# Variants of a minibinder against RNA polymerase subunit omega

The target was DNA-directed RNA polymerase subunit omega from Campylobacter jejuni subsp. doylei.

Target sequence: MDKRIEEVAAKALEKMGNDRYRLSLVVAKRAEQLANGATPLVDFDKNKNKLADIALYEIAENKITLEGLVETNR

Starting binder sequence: SEQKVTVPVSPKLKKEFEKKAKEVKKEVEKIVKEIKEAGVKLDPEEEKDLKNYLFIKLILPFVIKQAFPNKSKGELINIINKIEDPNQ

A model of the two together, with the target as the first chain:
Amino acid sequence: MDKRIEEVAAKALEKMGNDRYRLSLVVAKRAEQLANGATPLVDFDKNKNKLADIALYEIAENKITLEGLVETNR
Amino acid sequence: SEQKVTVPVSPKLKKEFEKKAKEVKKEVEKIVKEIKEAGVKLDPEEEKDLKNYLFIKLILPFVIKQAFPNKSKGELINIINKIEDPNQ
């Protein structure tokens, strides 16, 4: 049964402790990595899928996890 | 394989995120209202999941700009475009 992207996002949010701030940061960082040439850790083509959706799948499947947030001087 | 990420954040990012989140939440509610007015039937869990997904999609440009201040404007625009349109 194919999962809808909204259901994948809900799972990814659960993986981030239902914290939209943490989820949005991980998605943004991973999308940046994918845009810069990183290979998806799920079976998706970067040319056929939005990078944010790929990142959401990666988080929902435990392929990407948040190690931590590091404060900068900015 | 599993990969762990660390995200650099500025001291003010959480506060600015909360301000932006209020704006994005209002836009999400407007979009969902329009979807329902167009005749799309959503049960409560589907509606919740749609709201969460839309929130992430709409907040991302802001988060990218705030979380990656060392990237040029052109680099940020390119990333945001690829997030929204895979056929770039």

All structures and outcomes here came from computed predictions, not from measurements.

## p.Glu84Leu

Leucine at position 84 was predicted to improve binding slightly, and this variant became the parent, the design on which further changes were made. In helix 3, glutamate had grazed target Lys50, whereas leucine grazed both Lys50 and Ala52. Neighboring binder Ile83 gained a backbone hydrogen bond with target Ala52, so the benefit may have been indirect.

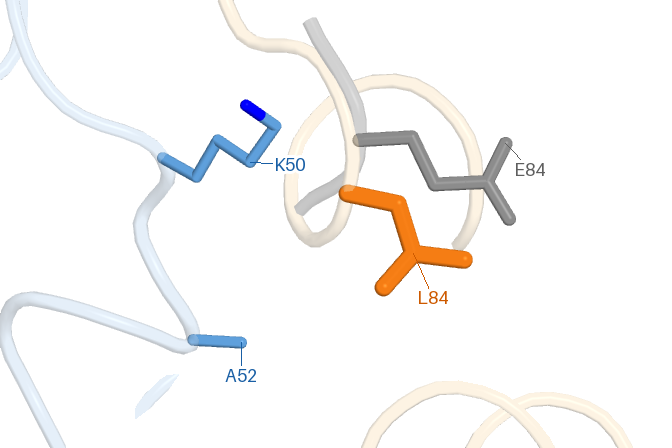
The p.Glu84Leu change, with the old side chain gray, the new one orange, and target Lys50 and Ala52 blue. Only one of the repeated predictions is pictured each time, with dashes for its possible hydrogen bonds; the description keeps to bonds found in a majority of the models.

## p.Glu37Lys + p.Glu46Arg

These two charge reversals left predicted binding about the same, and the parent stayed. Position 37, in helix 1, had no steady target contact with either residue. In helix 2, Arg46 replaced a salt bridge to target Arg4 with packing between like charges, suggesting that the bridge contributed little.

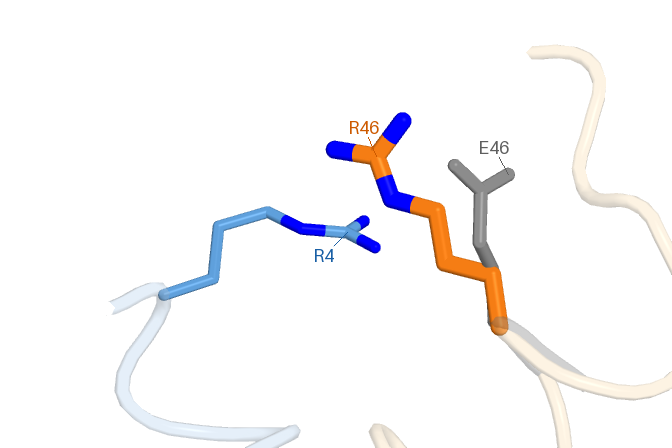
The p.Glu46Arg change beside target Arg4.

## p.Lys14Val + p.Asp49Arg + p.Leu84Val

This combination was inferior by the score and was dropped. Binder Val14 still lay against target Tyr21, and Val84 kept leucine's glancing contacts. Arg49, in helix 2, reached beyond target Glu6 to Glu7 and Ala10. Lost packing between binder Leu13 and target Tyr21 may have mattered, but no single change could be blamed.

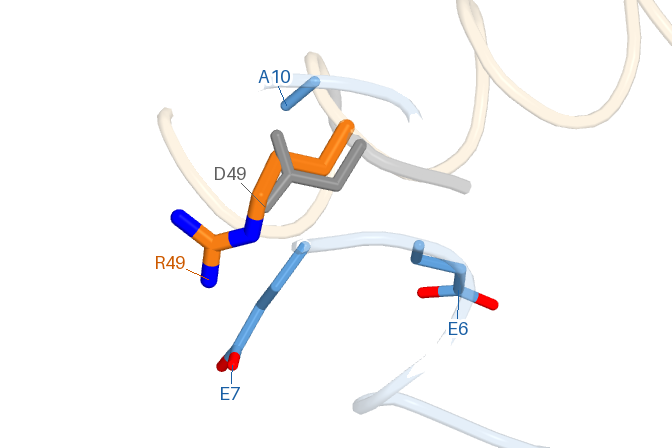
The p.Asp49Arg change with target Glu6, Glu7 and Ala10.

## p.Val9Ser + p.Asn52Leu

Together these changes were predicted to strengthen binding, and both entered the parent. On the binder's strand, Ser9 gave up valine's contact with target Leu25 but hydrogen-bonded to Tyr21, keeping the backbone pairing with Val70 and Thr72. In helix 2, Asn52 had touched target Leu13 and hydrogen-bonded to Arg20; leucine instead nestled against Ala9, Ala10, Leu13 and Arg20. That largely nonpolar patch plausibly suited leucine, although neither change was tested alone.

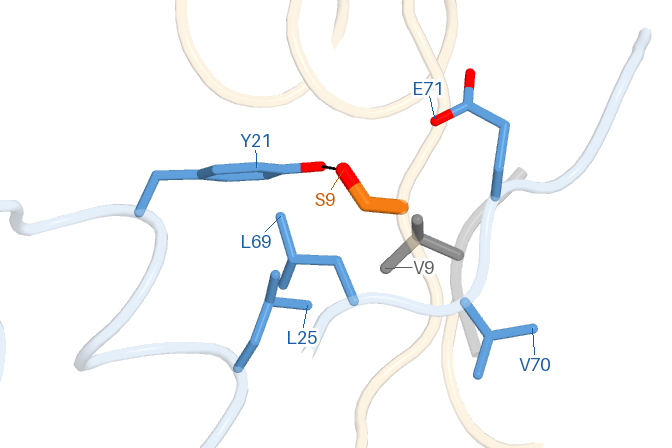
The p.Val9Ser change among target Tyr21, Leu25, Leu69 and Val70.

## p.Glu2Ile + p.Lys12Glu

The score hardly moved with this pair, which was not kept. Near the binder's amino terminus, Glu2 had rested on target Lys63, while isoleucine only brushed that region. Position 12, in helix 1, met target Arg74 as either lysine or glutamate, with no evident reward for the complementary charge.

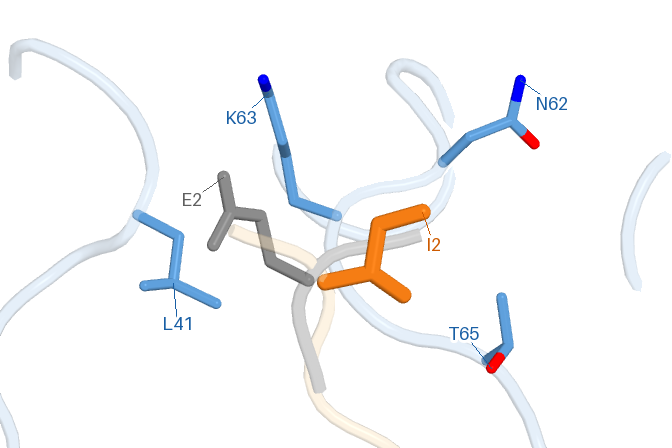
The p.Glu2Ile change near target Asn62, Lys63 and Thr65.

## p.Val28Thr + p.Asp49Tyr

This variant scored about level with the parent and did not replace it. Position 28, in helix 1, made no lasting target contact before or after. Binder Tyr49 added target Glu7 and Ala10 to the existing Glu6 contact, but the wider coverage brought no apparent advantage.

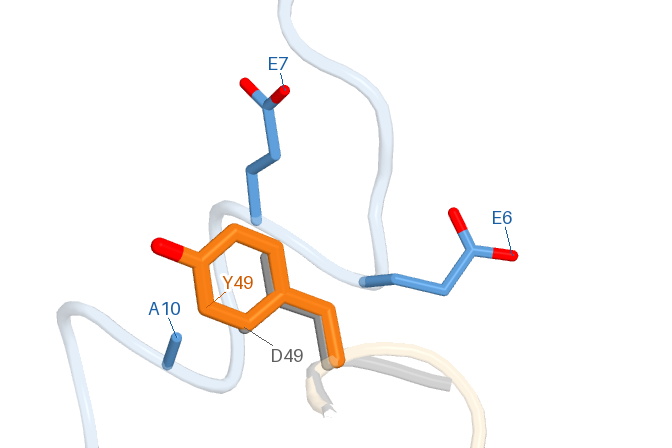
The p.Asp49Tyr change facing target Glu6, Glu7 and Ala10.

## p.Asp49Tyr

On its own, tyrosine at position 49 also left predicted binding essentially unchanged, so aspartate remained. The ring again covered target Glu6, Glu7 and Ala10. This argued against binder Thr28 having masked a gain, and showed that extra contact need not improve a design.

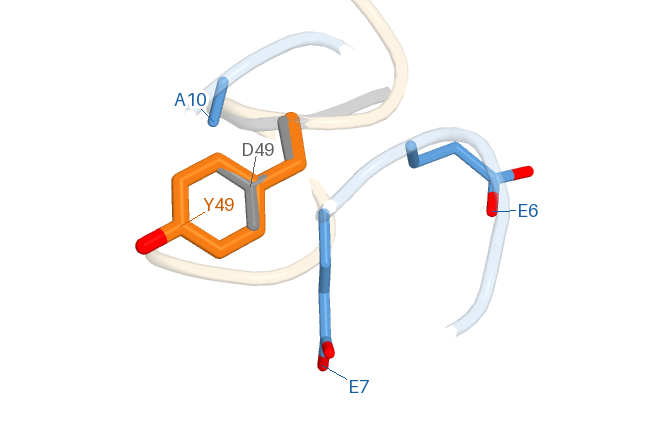
The single p.Asp49Tyr change with target Glu6, Glu7 and Ala10.

## p.Glu2Val + p.Asp49His + p.Phe55Thr

These changes were predicted to impair binding and were discarded. Binder Val2 leaned on target Thr65 instead of Lys63, and His49 touched target Glu6 and Ala10. In helix 2, Phe55 had lain against target Arg20, which threonine scarcely reached. Since positions 2 and 49 had tolerated other residues, losing the aromatic ring was the likeliest cause, though an unproven one.

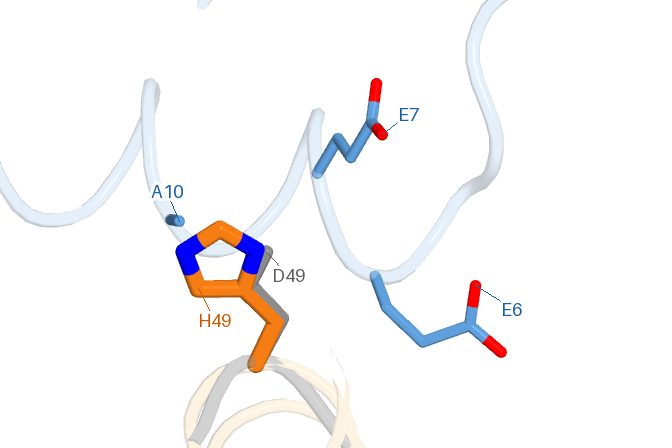
The p.Asp49His change beside target Glu6, Glu7 and Ala10.

## p.Leu13Met + p.Ile56Leu + p.Lys57Met

Superior by the score, this triple variant became the parent. In helix 2, binder Leu56 kept isoleucine's contact with target Leu23 and added target Leu56. Binder Lys57 had sat near the like charge of target Lys50, whereas neutral methionine settled against Ala52. In helix 1, Met13 only skimmed target Tyr21, where leucine had packed. Less repulsion and a better nonpolar fit may explain the gain, but the three contributions were not separated.

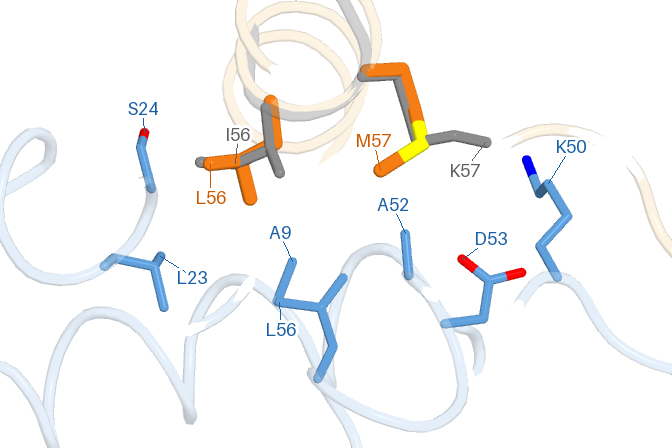
The p.Ile56Leu + p.Lys57Met changes among target Leu23, Lys50, Ala52 and Leu56.

## p.Pro69Lys + p.Asn87Lys

Introducing these two loop lysines was predicted to weaken binding, and neither was retained. Binder Pro69 had rested against target Arg74, but Lys69 found no steady partner. Lys87 made firmer contact with target Asn47 than asparagine had. Losing proline's packing or its backbone rigidity may have outweighed that addition.

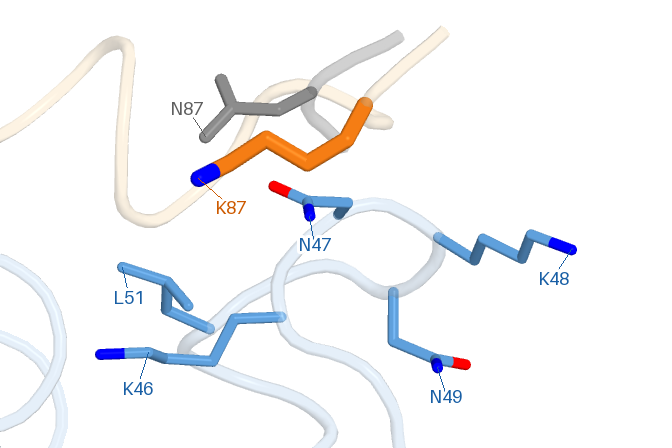
The p.Asn87Lys change near target Lys46, Asn47 and Lys48.

## p.Lys4His + p.Lys71Arg

This pair made little difference to the score, so the parent stood. On the strand, His4 preserved contact with target Glu67 and added a hydrogen bond to Thr65. In the binder's loop, Arg71 maintained lysine's salt bridge to target Glu32, suggesting that either positive residue could serve.

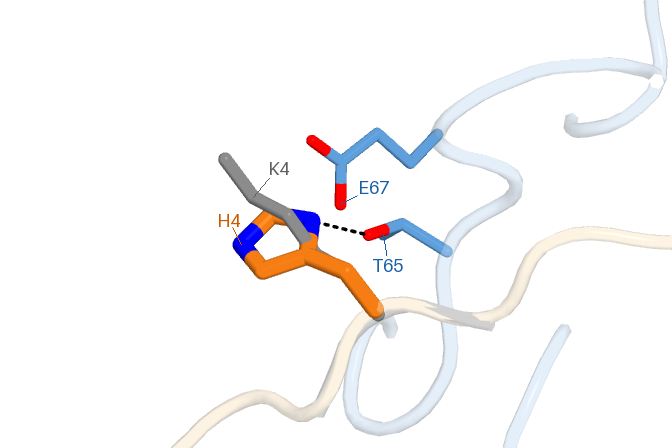
The p.Lys4His change with target Thr65 and Glu67.

## p.Glu2Tyr + p.Gln3Glu

These adjacent changes were inferior by the score and were set aside. Binder Tyr2 lay against target Lys63 and Thr65, which glutamate had only grazed. On the strand, Glu3 kept its backbone hydrogen bonds but shifted from target Leu41 to Arg30. Binder Thr6 lost packing with target Glu67 and Gly68, hinting at a less favorable seating of the strand.

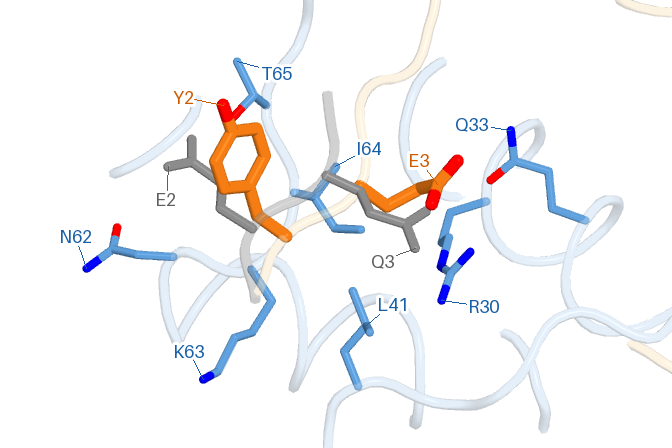
The p.Glu2Tyr + p.Gln3Glu changes near target Arg30, Leu41, Lys63 and Thr65.

## p.Ile59Asn + p.Ile83Glu

Replacing both isoleucines was predicted to impair binding slightly, leaving the parent in place. Position 59, in helix 2, remained at the edge of target Ser24. In helix 3, Glu83 hydrogen-bonded to the target backbone but lost isoleucine's contact with target Ala31 and approached negatively charged Asp53. A nonpolar residue probably suited this site better.

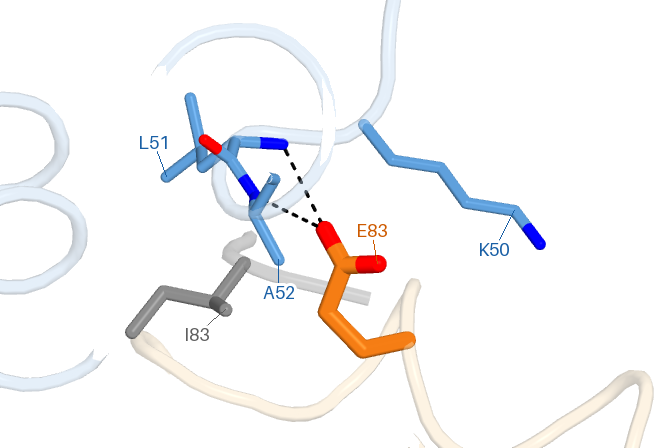
The p.Ile83Glu change by target Lys50, Leu51 and Ala52, with the old binder superimposed on the new pose.

## p.Val5His + p.Tyr53Ile

This variant was far inferior by the score and was rejected. It could not be placed reliably on the target, so its contacts were unknown. In the parent, Val5 on the strand had fitted against target Val26 and Ile64. Tyr53, in helix 2, had contacted target Ile5, Glu6, Asp53 and Leu56 while hydrogen-bonding to Lys50 and Asp53. Histidine may have been too bulky and polar, and isoleucine lacked tyrosine's reach and hydroxyl; either or both could have been responsible.

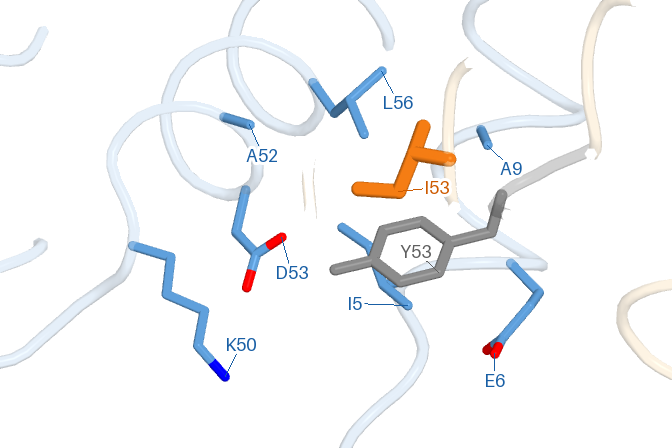
The p.Tyr53Ile change with target Ile5, Glu6, Lys50, Asp53 and Leu56.

## p.Met57Asn + p.Val63Leu

Predicted binding weakened with these helix 2 changes, which were not carried forward. Binder Asn57 exchanged packing against target Ala52 for a hydrogen bond to Lys50. Binder Leu63 kept target Ser24 but moved from Leu25 to Ala28. The hydrogen bond may have been poor compensation for nonpolar contact, or leucine may have crowded the target helix.

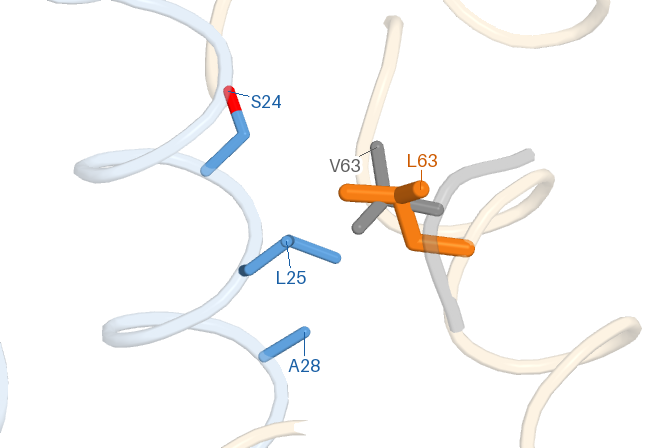
The p.Val63Leu change beside target Ser24, Leu25 and Ala28.

## p.Lys12Glu + p.Leu52Glu

The two glutamates were predicted to impair binding, and the parent was kept. Binder Glu12 lost contact with target Arg74. Glu52 formed a salt bridge with target Arg20 but no longer covered Ala9 and Ala10. Because p.Lys12Glu had been tolerated in an earlier pair, the loss of leucine's nonpolar packing seemed the more likely explanation.

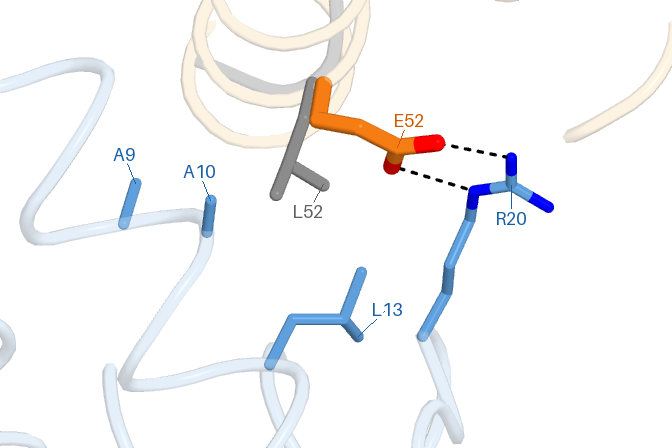
The p.Leu52Glu change among target Ala9, Ala10, Leu13 and Arg20.

## p.Lys25Gln

Glutamine at position 25 was inferior by the score, so lysine stayed. This helix 1 change replaced a like-charge approach to target Arg20 with a hydrogen bond, ordinarily a favorable trade. The local contacts therefore did not explain the result, although binder Ser9, elsewhere, lost its backbone pairing with target Thr72.

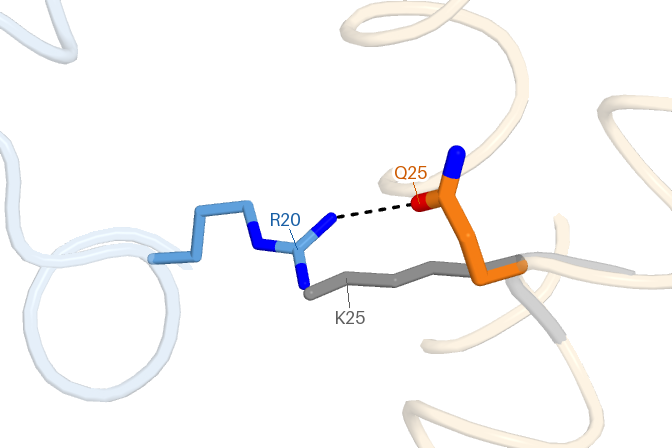
The p.Lys25Gln change next to target Arg20.

## p.Asn87Ser

Serine at position 87 had no appreciable effect on predicted binding and was not adopted. Both small polar residues merely brushed target Asn47, consistent with a peripheral role for this loop position.

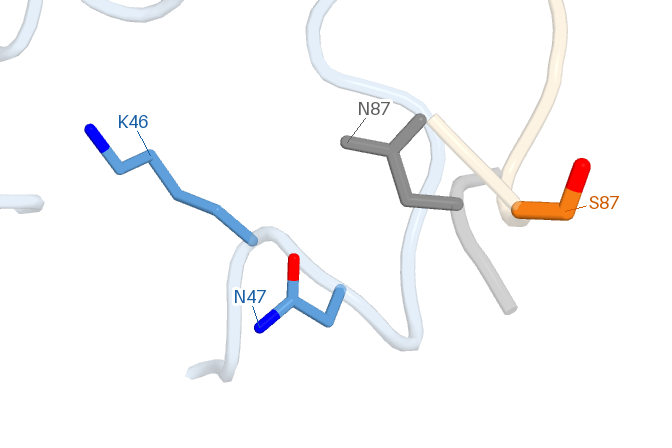
The p.Asn87Ser change near target Lys46 and Asn47.

## p.Thr6Gln + p.Ser9Asp + p.Phe17Trp

This set was predicted to weaken binding and was not kept. Binder Gln6 loosened threonine's contacts with target Glu67, Gly68 and Val70. Asp9 retained the hydrogen bond to target Tyr21 but lost backbone pairing with Val70 and Thr72. In helix 1, Trp17 stayed against target Arg20 and Tyr21 and hydrogen-bonded to Ser24. Fraying of the paired strands plausibly outweighed that new bond.

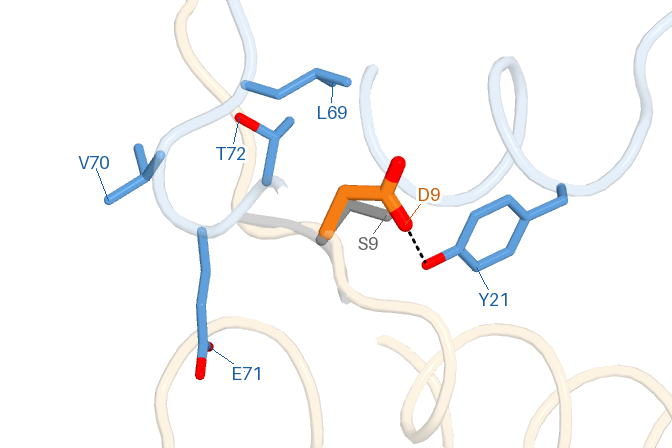
The p.Ser9Asp change with target Tyr21, Leu69, Val70 and Thr72.

## p.Val9Ser + p.Leu13Met + p.Asn52Leu + p.Ile56Leu + p.Lys57Met + p.Glu84Leu

The best design carried these six changes. It was far superior to the start by the score, and its interface was predicted with confidence.

Final binder sequence: SEQKVTVPSSPKMKKEFEKKAKEVKKEVEKIVKEIKEAGVKLDPEEEKDLKLYLFLMLILPFVIKQAFPNKSKGELINIINKILDPNQ

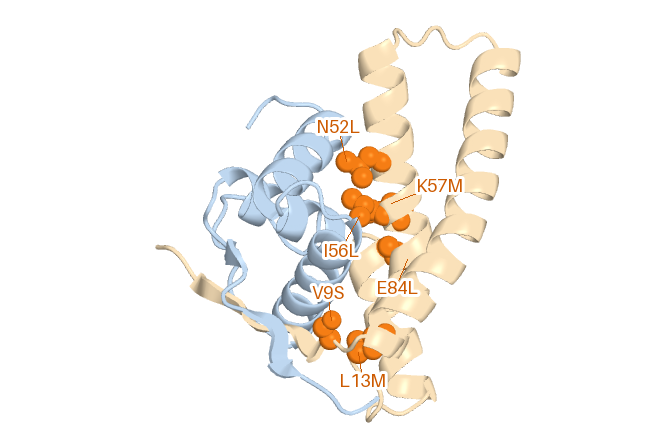
The whole final complex, with the target pale blue, the binder pale orange, and side chains differing from the start as orange spheres.

The predictions favored a binder strand, spanning positions 3 to 9, paired with the target backbone from Lys63 to Thr72. Along it, Val5 and Val7 supplied compact nonpolar side chains and Ser9 offered a small hydrogen-bonding partner to target Tyr21.

In helix 2, they favored tyrosine at 53, an aromatic ring at 55, and aliphatic or methionine side chains at 52, 56, 57, 60 and 63. Binder Phe17, Phe68 and Ile83 extended the packing, and a positive residue at 71 met target Glu32. Most of these preferences were inferred from combined changes or from contacts alone.

The predictions argued against disturbing the strand pairing, replacing Val5 and Tyr53 together, exchanging Lys25 for glutamine, or trading nonpolar packing at binder positions 52, 55, 57 and 83 for polar side chains, even where a new hydrogen bond or salt bridge formed.